User: My target is a bacterial HicB family antitoxin: MSSRSGKFVLRIPADMHESLSAMARSKKLSLNQLCVSLLADGLKAKVQDPEPAFFEDLRALSLQLKKHFGPTLCGTALFGSYATGDATSASDIDLLIVLNRGTPIERSLYKWWDDNVIWYEGATLNPHFVNIPDDAERAGGLWLEVATAGRILYESGSALTDLFKKIKELIDEGRVRRYTSNGHSYWIWR
The starting design is this 66-residue minibinder: MSVEEYADEWAEEQIMENFSSKDKPLLNIRLTVEKNSDGSYTAILKVKYYYEPEWDEFTTTFTLEQ

Computed backbone of the complex, before any changes:
Amino acid sequence: MSSRSGKFVLRIPADMHESLSAMARSKKLSLNQLCVSLLADGLKAKVQDPEPAFFEDLRALSLQLKKHFGPTLCGTALFGSYATGDATSASDIDLLIVLNRGTPIERSLYKWWDDNVIWYEGATLNPHFVNIPDDAERAGGLWLEVATAGRILYESGSALTDLFKKIKELIDEGRVRRYTSNGHSYWIWR
Amino acid sequence: MSVEEYADEWAEEQIMENFSSKDKPLLNIRLTVEKNSDGSYTAILKVKYYYEPEWDEFTTTFTLEQ
């Protein structure tokens, strides 16, 4: 009915008002500028921990993938902001789909996904098709991130669990290290 | 500054200068440091891009004071 304006009344405790005023002075911002910045940051705030139904839906999808790929599917894992708890309303759900060695990773896999996978709950589901690496020392940066901060959804036997354990051992031994520079993360094998 | 710290800073410069946010996604990065017979050190940075069969290689030679 009514259009929304950019102006409304917000009542806050007096000590909160004092803290905001002090912070605004420290940052050389007006009170209004500071509050807009904090509200903008809050709108990007991570989503609450996903509901159990969210994980059950991802597990059901993983079983659908197993039916399609059969023995070729080594496993699936959730990674990215939904796995680390940093997801915002703008974040995609990052899903790792692990196929056995020698399986071609071609555009046809992504076309099959687009044509066959239905997902309409929450954020967009972003698939990442990969081959399981020959061994832990050949793991690239994506594998290192998933091993350290990901969550296994499905695996054939213990294929991903065993690989991730070996990767973590190599990290603990200092054979590979994570670096962050200018907001970018990367991993260097030593 | 240690040998390792020098090599890490040099490697960061190469990665940020040549690879950050570019069209070629990085698959893997390896850094080794070798001590030369004259007491200097050689750092070798190898970078594998996702869709290329070959590794790119960067080298530098340096010495540490004292």
How does it sit?

Reply: All structures and binding outcomes here are computed predictions, not measurements. Residues numbered above 66 are the target's. The binder's first strand makes backbone hydrogen bonds to the target, from Leu27 to Gly141 and from Ile29 and Leu31 to Trp189. On its first helix, Glu4 and Asp8 form salt bridges with target arginines, Glu12 hydrogen-bonds to Ser181, and Ile15 and Met16 rest against Tyr186.

User: Ser40, in the second strand, has no lasting target contact. Would S40T make a stronger or weaker binder?

Reply: Stronger, by prediction, so this becomes the current lead. Thr40 makes no lasting contact either, so the interface offers no explanation, though threonine generally suits strands.

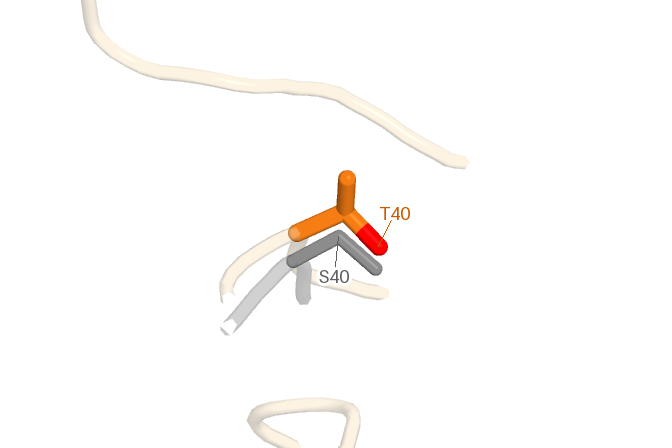
S40T, with no target residue near enough to draw; close-ups show old side chains gray, new ones orange and target residues blue. In every panel, a dashed line is a polar contact in that particular model; the description keeps to bonds found in a majority of the models.

User: Glu4 pairs with Arg177 and Arg190, Asn28 touches Gly140 and bonds to Trp189, and Leu31 holds Trp189 through its backbone. How does E4Y+N28W+L31N affect the bound state?

Reply: It is predicted to be destabilised. Trp28 lies against Gly140 and Trp189 and bonds to the Glu137 backbone, and Asn31 keeps the strand pairing. However, Tyr4 merely leans on Arg190, and the binder's Arg30 ends up near Arg175. Lost salt bridges and charge repulsion may both contribute.

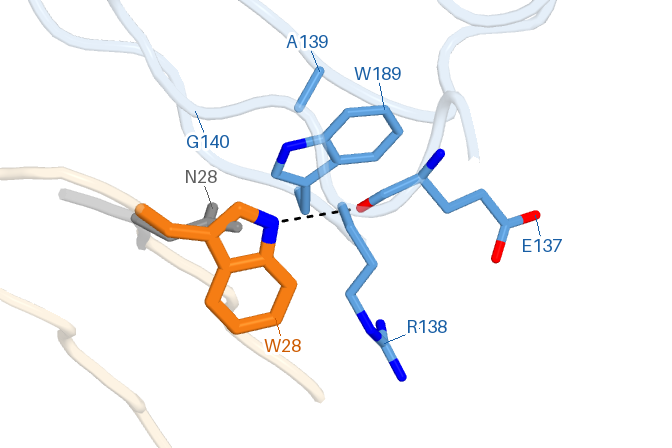
N28W with target residues Glu137 to Gly140 and Trp189.

User: Helix residue Ile15 contacts Tyr186 and Ile188, while strand residue Arg30 bonds to the Glu137 backbone and lies on Trp189. Does I15V+R30W bind better?

Reply: No, it is predicted to be far worse, with no reliable placement. Valine shortens a hydrophobic contact and tryptophan lacks arginine's flexible reach; either could matter.

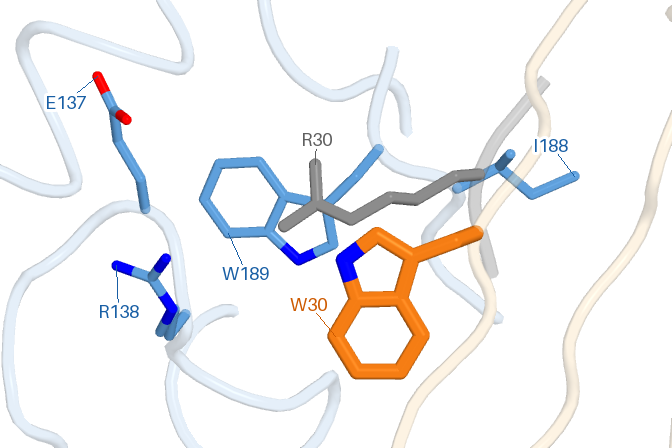
R30W with target Glu137, Arg138, Ile188 and Trp189.

User: Loop residue Lys22 has no regular contact, Ile29 sits against Tyr186 and Ile188, and both it and Leu31 pair with Trp189. Is K22N+I29L+L31V stronger or weaker?

Reply: Much weaker in the prediction, and the binding position is uncertain. The strand stays hydrophobic, so side-chain shape may count, but the mutations cannot be separated.

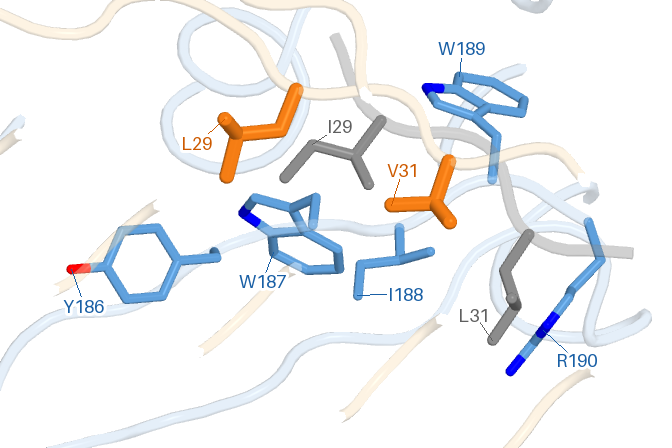
I29L and L31V beside the target stretch from Tyr186 to Arg190.

User: Phe19, in a loop, rests on His184. What does F19H do to the bound state?

Reply: It is predicted to be destabilised. No dependable pose emerges, so I can only suggest that the more polar ring packs less well there.

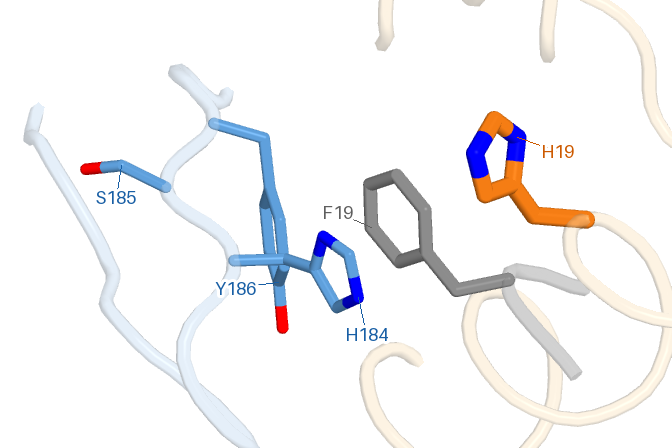
F19H with target His184, Ser185 and Tyr186.

User: E4D+K22S+L31I changes the arginines' partner, the free loop lysine and the leucine paired with Trp189. Does it bind better?

Reply: No, the prediction is far worse, without a trustworthy pose. Aspartate keeps the charge with less reach, and isoleucine branches closer to the backbone; either might spoil the fit.

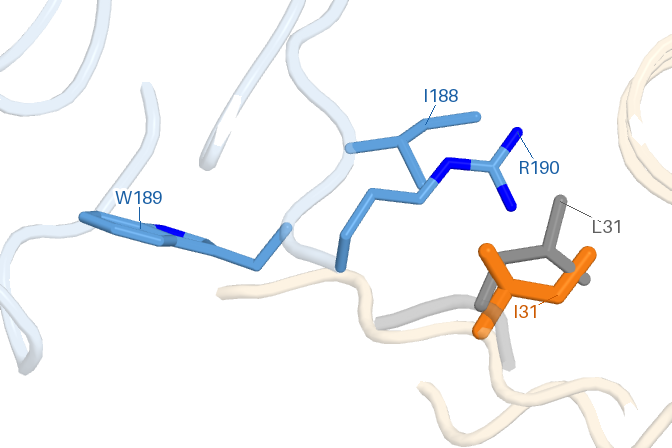
L31I with target Ile188, Trp189 and Arg190.

User: Would E4Q+E12N+F19N be stronger or weaker? The old residues meet the two arginines, Ser181 and His184, respectively.

Reply: Much weaker, as modelled, with no clear docking position. Removing a salt-bridging charge, shortening a hydrogen-bonding side chain and losing an aromatic contact could all contribute.

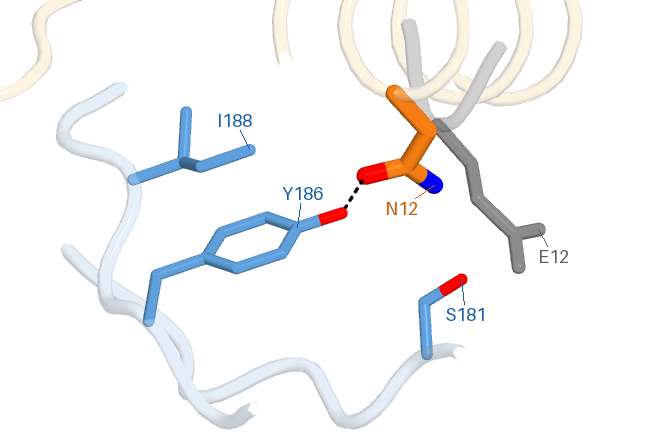
E12N with target Ser181, Tyr186 and Ile188.

User: Asn28 touches Gly140 and hydrogen-bonds to Trp189. How does N28D affect the bound state?

Reply: It is predicted to be greatly destabilised, and the pose is unresolved. Aspartate cannot donate a side-chain hydrogen bond, which may matter in this lead's arrangement.

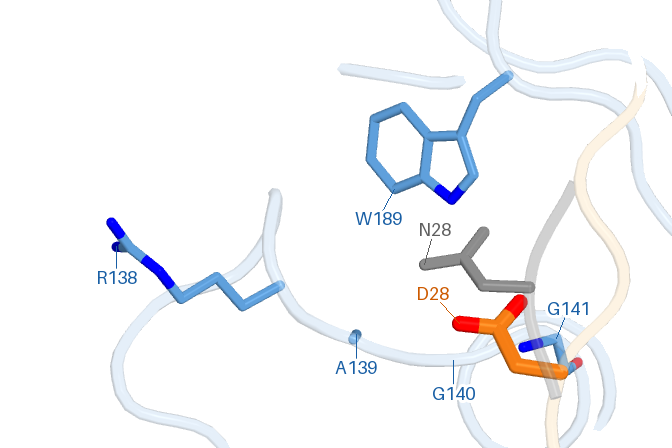
N28D with target Arg138 to Gly141 and Trp189.

User: In the loops, Leu26 has no persistent contact and Tyr50 only grazes Leu142. Does L26G+Y50E bind better?

Reply: Yes, far better by prediction, and it becomes the current lead. Glu50 hydrogen-bonds to the backbone of Gly140 and Leu142, while Gly26 brushes Gly141 and Leu142. The binder's Pro25 gains a backbone bond to Leu142, Ser21 replaces Phe19 against His184, and Asn28 switches its bond from Trp189 to the Arg138 backbone. A carboxylate suits exposed backbone NH groups, and glycine may let the loop settle, though neither mutation is isolated.

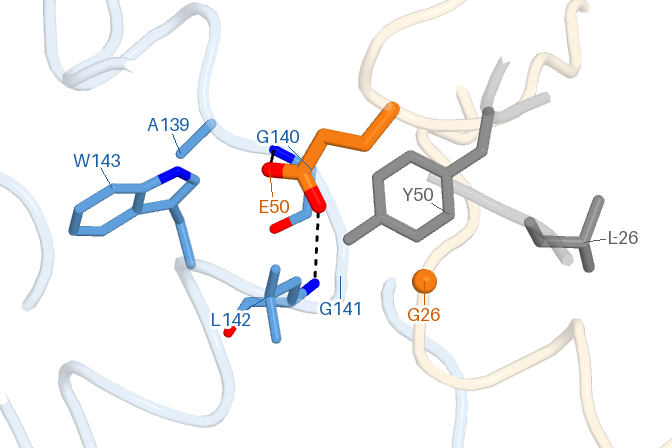
Y50E and L26G with target Ala139 to Trp143, the old binder laid onto the new pose.

User: Leu31 now also packs against Ile188. Loop residue Tyr51 touches Val130 and bonds to Trp143 and the Asn131 backbone. Is L31V+Y51L stronger or weaker?

Reply: Weaker, by prediction. Val31 keeps the same partners, but Leu51 retains only Val130, probably because it has no hydroxyl for hydrogen bonding. The binder also loses contacts elsewhere, including Ile15 with Tyr186 and Pro25 with Leu142.

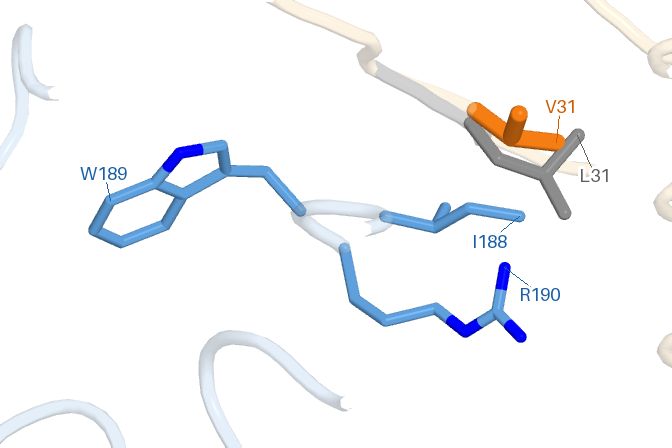
L31V with target Ile188, Trp189 and Arg190.

User: E4Q+A11G+Y51M alters the salt-bridging glutamate, a helix alanine skimming Ile188, and that same tyrosine. What happens to the bound state?

Reply: It is predicted to be greatly destabilised, with no credible pose. Glutamine lacks the charge, glycine tends to loosen helices, and methionine lacks the hydroxyl, so there are several possible causes.

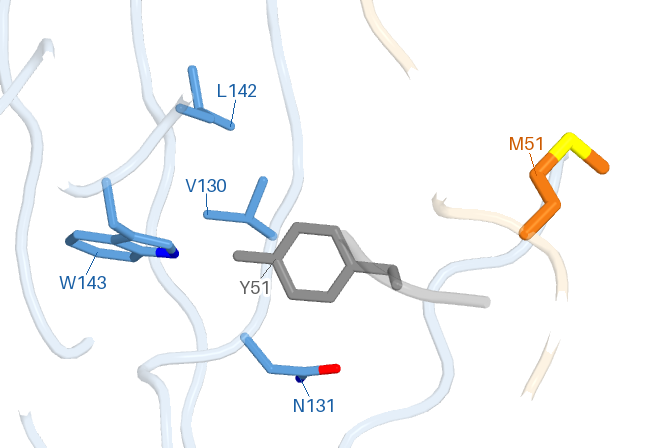
Y51M with target Val130, Asn131, Leu142 and Trp143, the variant laid onto the earlier design's pose.

User: Glu50 bonds to the backbone at Gly140 and Leu142. Does E50F bind better?

Reply: No, it is predicted to be far worse. Phe50 lies against Leu142 without those bonds, and neighbouring Tyr51 loses Val130 and Trp143. This single change suggests that the target loop favors a hydrogen-bond acceptor over a hydrophobic ring.

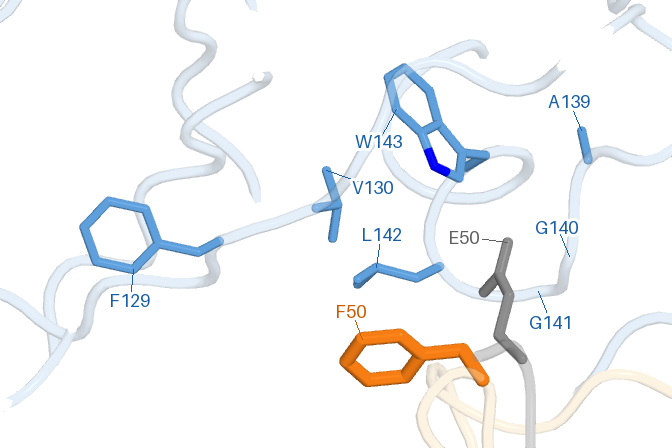
E50F with target Phe129, Val130 and Ala139 to Trp143.

User: On the helix, Glu12 bonds to Ser181. Would E12D be stronger or weaker?

Reply: Neither; predicted binding is comparable, and the lead keeps Glu12. Asp12 still reaches Ser181 and adds a bond to Tyr186, so either acid seems to serve.

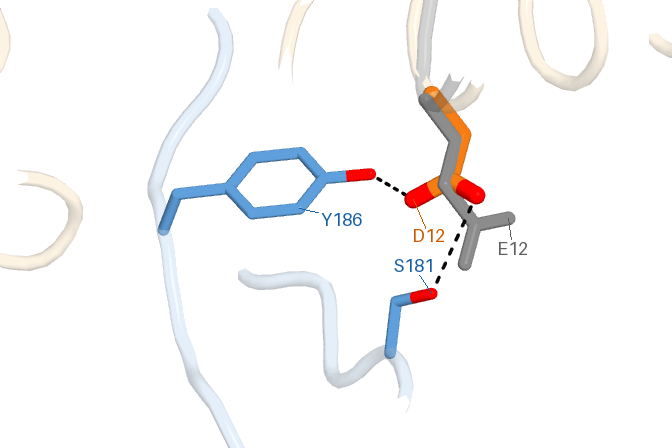
E12D with target Ser181 and Tyr186.

User: Leu31 packs against Ile188 and pairs with Trp189. How does L31Y affect the bound state?

Reply: It is predicted to be greatly destabilised. Tyr31 keeps both contacts and adds Arg190, but the binder's Asp8 stops packing against Tyr179. The larger ring may disturb how the helix sits, although the contacts hardly explain so large a drop.

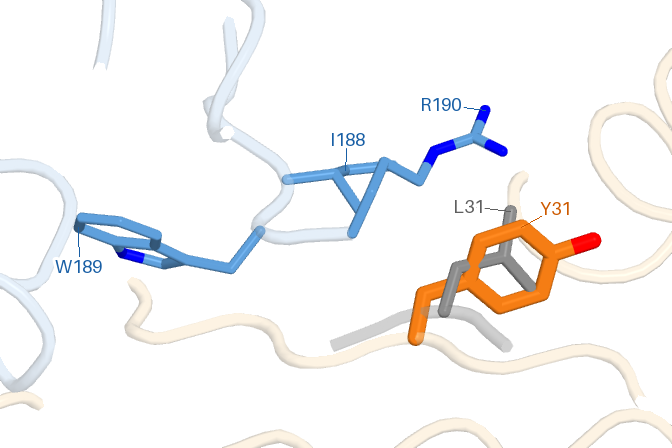
L31Y with target Ile188, Trp189 and Arg190.

User: Helix residue Trp10 has no lasting contact, loop residue Lys24 lies on Tyr186, and Asn28 touches Gly140 and bonds to the Arg138 backbone. Does W10F+K24L+N28D bind better?

Reply: Yes, it is predicted to, and it becomes the current lead. Phe10 stays off the target, Leu24 packs against Tyr186, and Asp28 keeps Gly140 but loses the hydrogen bond. Leucine may suit the aromatic surface better than lysine. N28D alone fared badly earlier, so either the rearranged interface tolerates it or the accompanying mutations outweigh it.

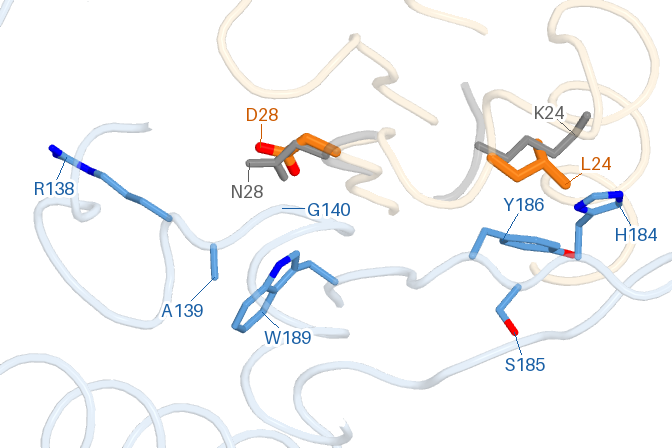
N28D and K24L with target Arg138 to Gly140, His184 to Tyr186, and Trp189.

User: Leu27 and Leu31 make backbone bonds to Gly141 and Trp189, and Tyr51 meets Val130, Asn131 and Trp143. Is L27I+L31P+Y51T stronger or weaker?

Reply: Much weaker, as computed. Both backbone bonds disappear, Thr51 has no stable contact, and the binder's Glu12 lets go of Ser181. Proline has no backbone NH to pair with and threonine is probably too short, so the damage may be shared.

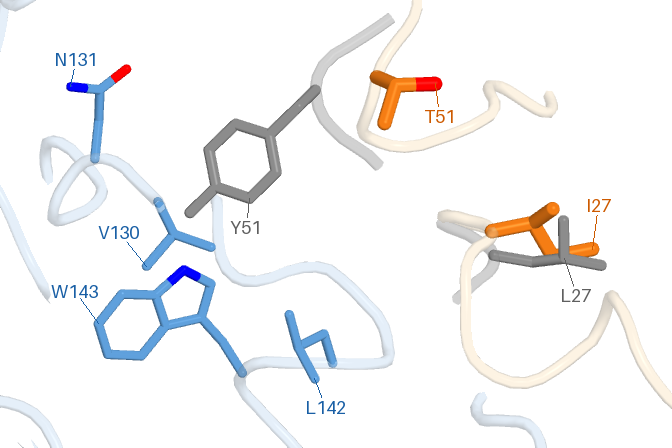
Y51T and L27I with target Val130, Asn131, Leu142 and Trp143.

User: Loop residue Ser21 touches His184 and bonds to it through its own backbone. What does S21P do to the bound state?

Reply: It is predicted to be essentially unaltered, so the lead keeps Ser21. Pro21 retains the packing without the bond, and the binder's Glu4 picks up a salt bridge to Arg190. The lost bond may be minor or offset.

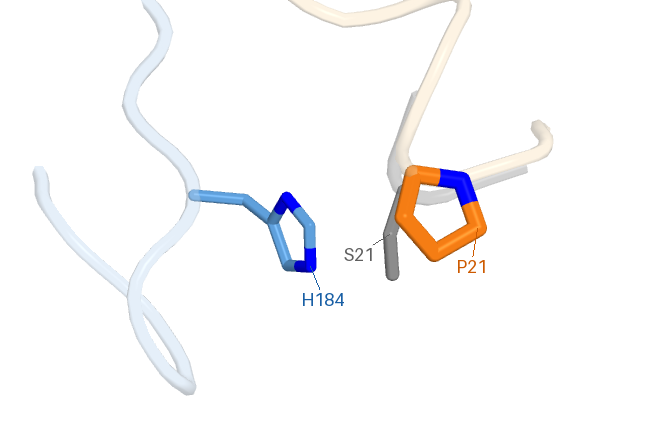
S21P with target His184.

User: Arg30 bonds to the Glu137 and Ala139 backbone and lies on Trp189, Leu31 meets Ile188 and Trp189, and Glu50 bonds along Gly140 to Leu142. Does R30E+L31V+E50D bind better?

Reply: No, the prediction is far worse. Val31 keeps its partners, but Glu30 only skims Trp189, Asp50 only skims Leu142, and the binder's Leu27 loses its bond to Gly141. Glutamate cannot donate hydrogen bonds as arginine does, and aspartate is probably too short for the loop.

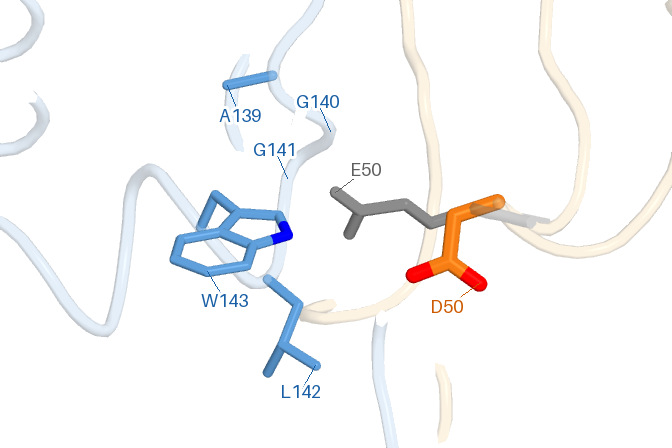
E50D with target Ala139 to Trp143.

User: Which design is best overall?

Reply: The lead carrying W10F+K24L+L26G+N28D+S40T+Y50E, which has a confidently modelled interface and is predicted to bind far better than the start: MSVEEYADEFAEEQIMENFSSKDLPGLDIRLTVEKNSDGTYTAILKVKYEYEPEWDEFTTTFTLEQ

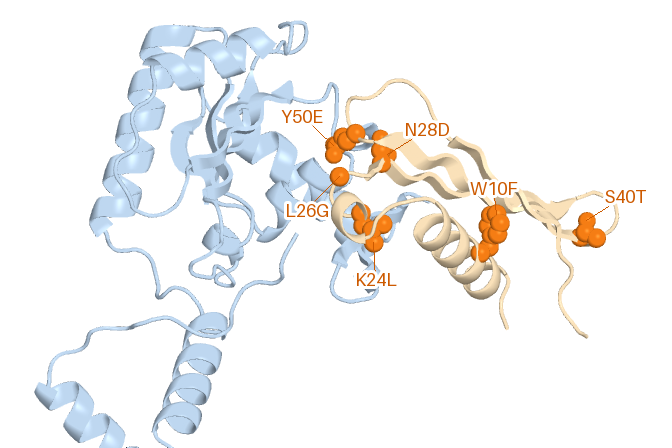
The final complex, target pale blue and binder pale orange, with side chains that differ from the start as orange spheres.

User: What does this target want from a binder?

Reply: The predictions favor backbone pairing, from binder positions 29 and 31 to Trp189 and from 25 and 27 to Leu142 and Gly141. Alongside it, binder Ile15, Met16, Leu24, Ile29 and Leu31 cover Tyr186 and Ile188 with nonpolar side chains. Every variant replacing Leu31 fares worse, though only tyrosine is tried alone.

The target loop from Glu137 to Leu142 appears to want long side chains that bond to its backbone: a donor at Arg30 and an acceptor at Glu50, with Gly26 nearby. Beside Glu50, Tyr51 offers a ring and hydroxyl to Val130, Asn131 and Trp143. On the helix, the favored designs keep Glu4 and Asp8 facing Arg177 and Arg190, and either acid at position 12 for Ser181.

The predictions argue against a ring at 50, and against bulk or proline at 31. From combined mutations only, they also discourage shortening Glu50 or replacing Glu4, Arg30 or Tyr51. Position 21 tolerates proline, while aspartate at 28 should be judged in the design that carries it.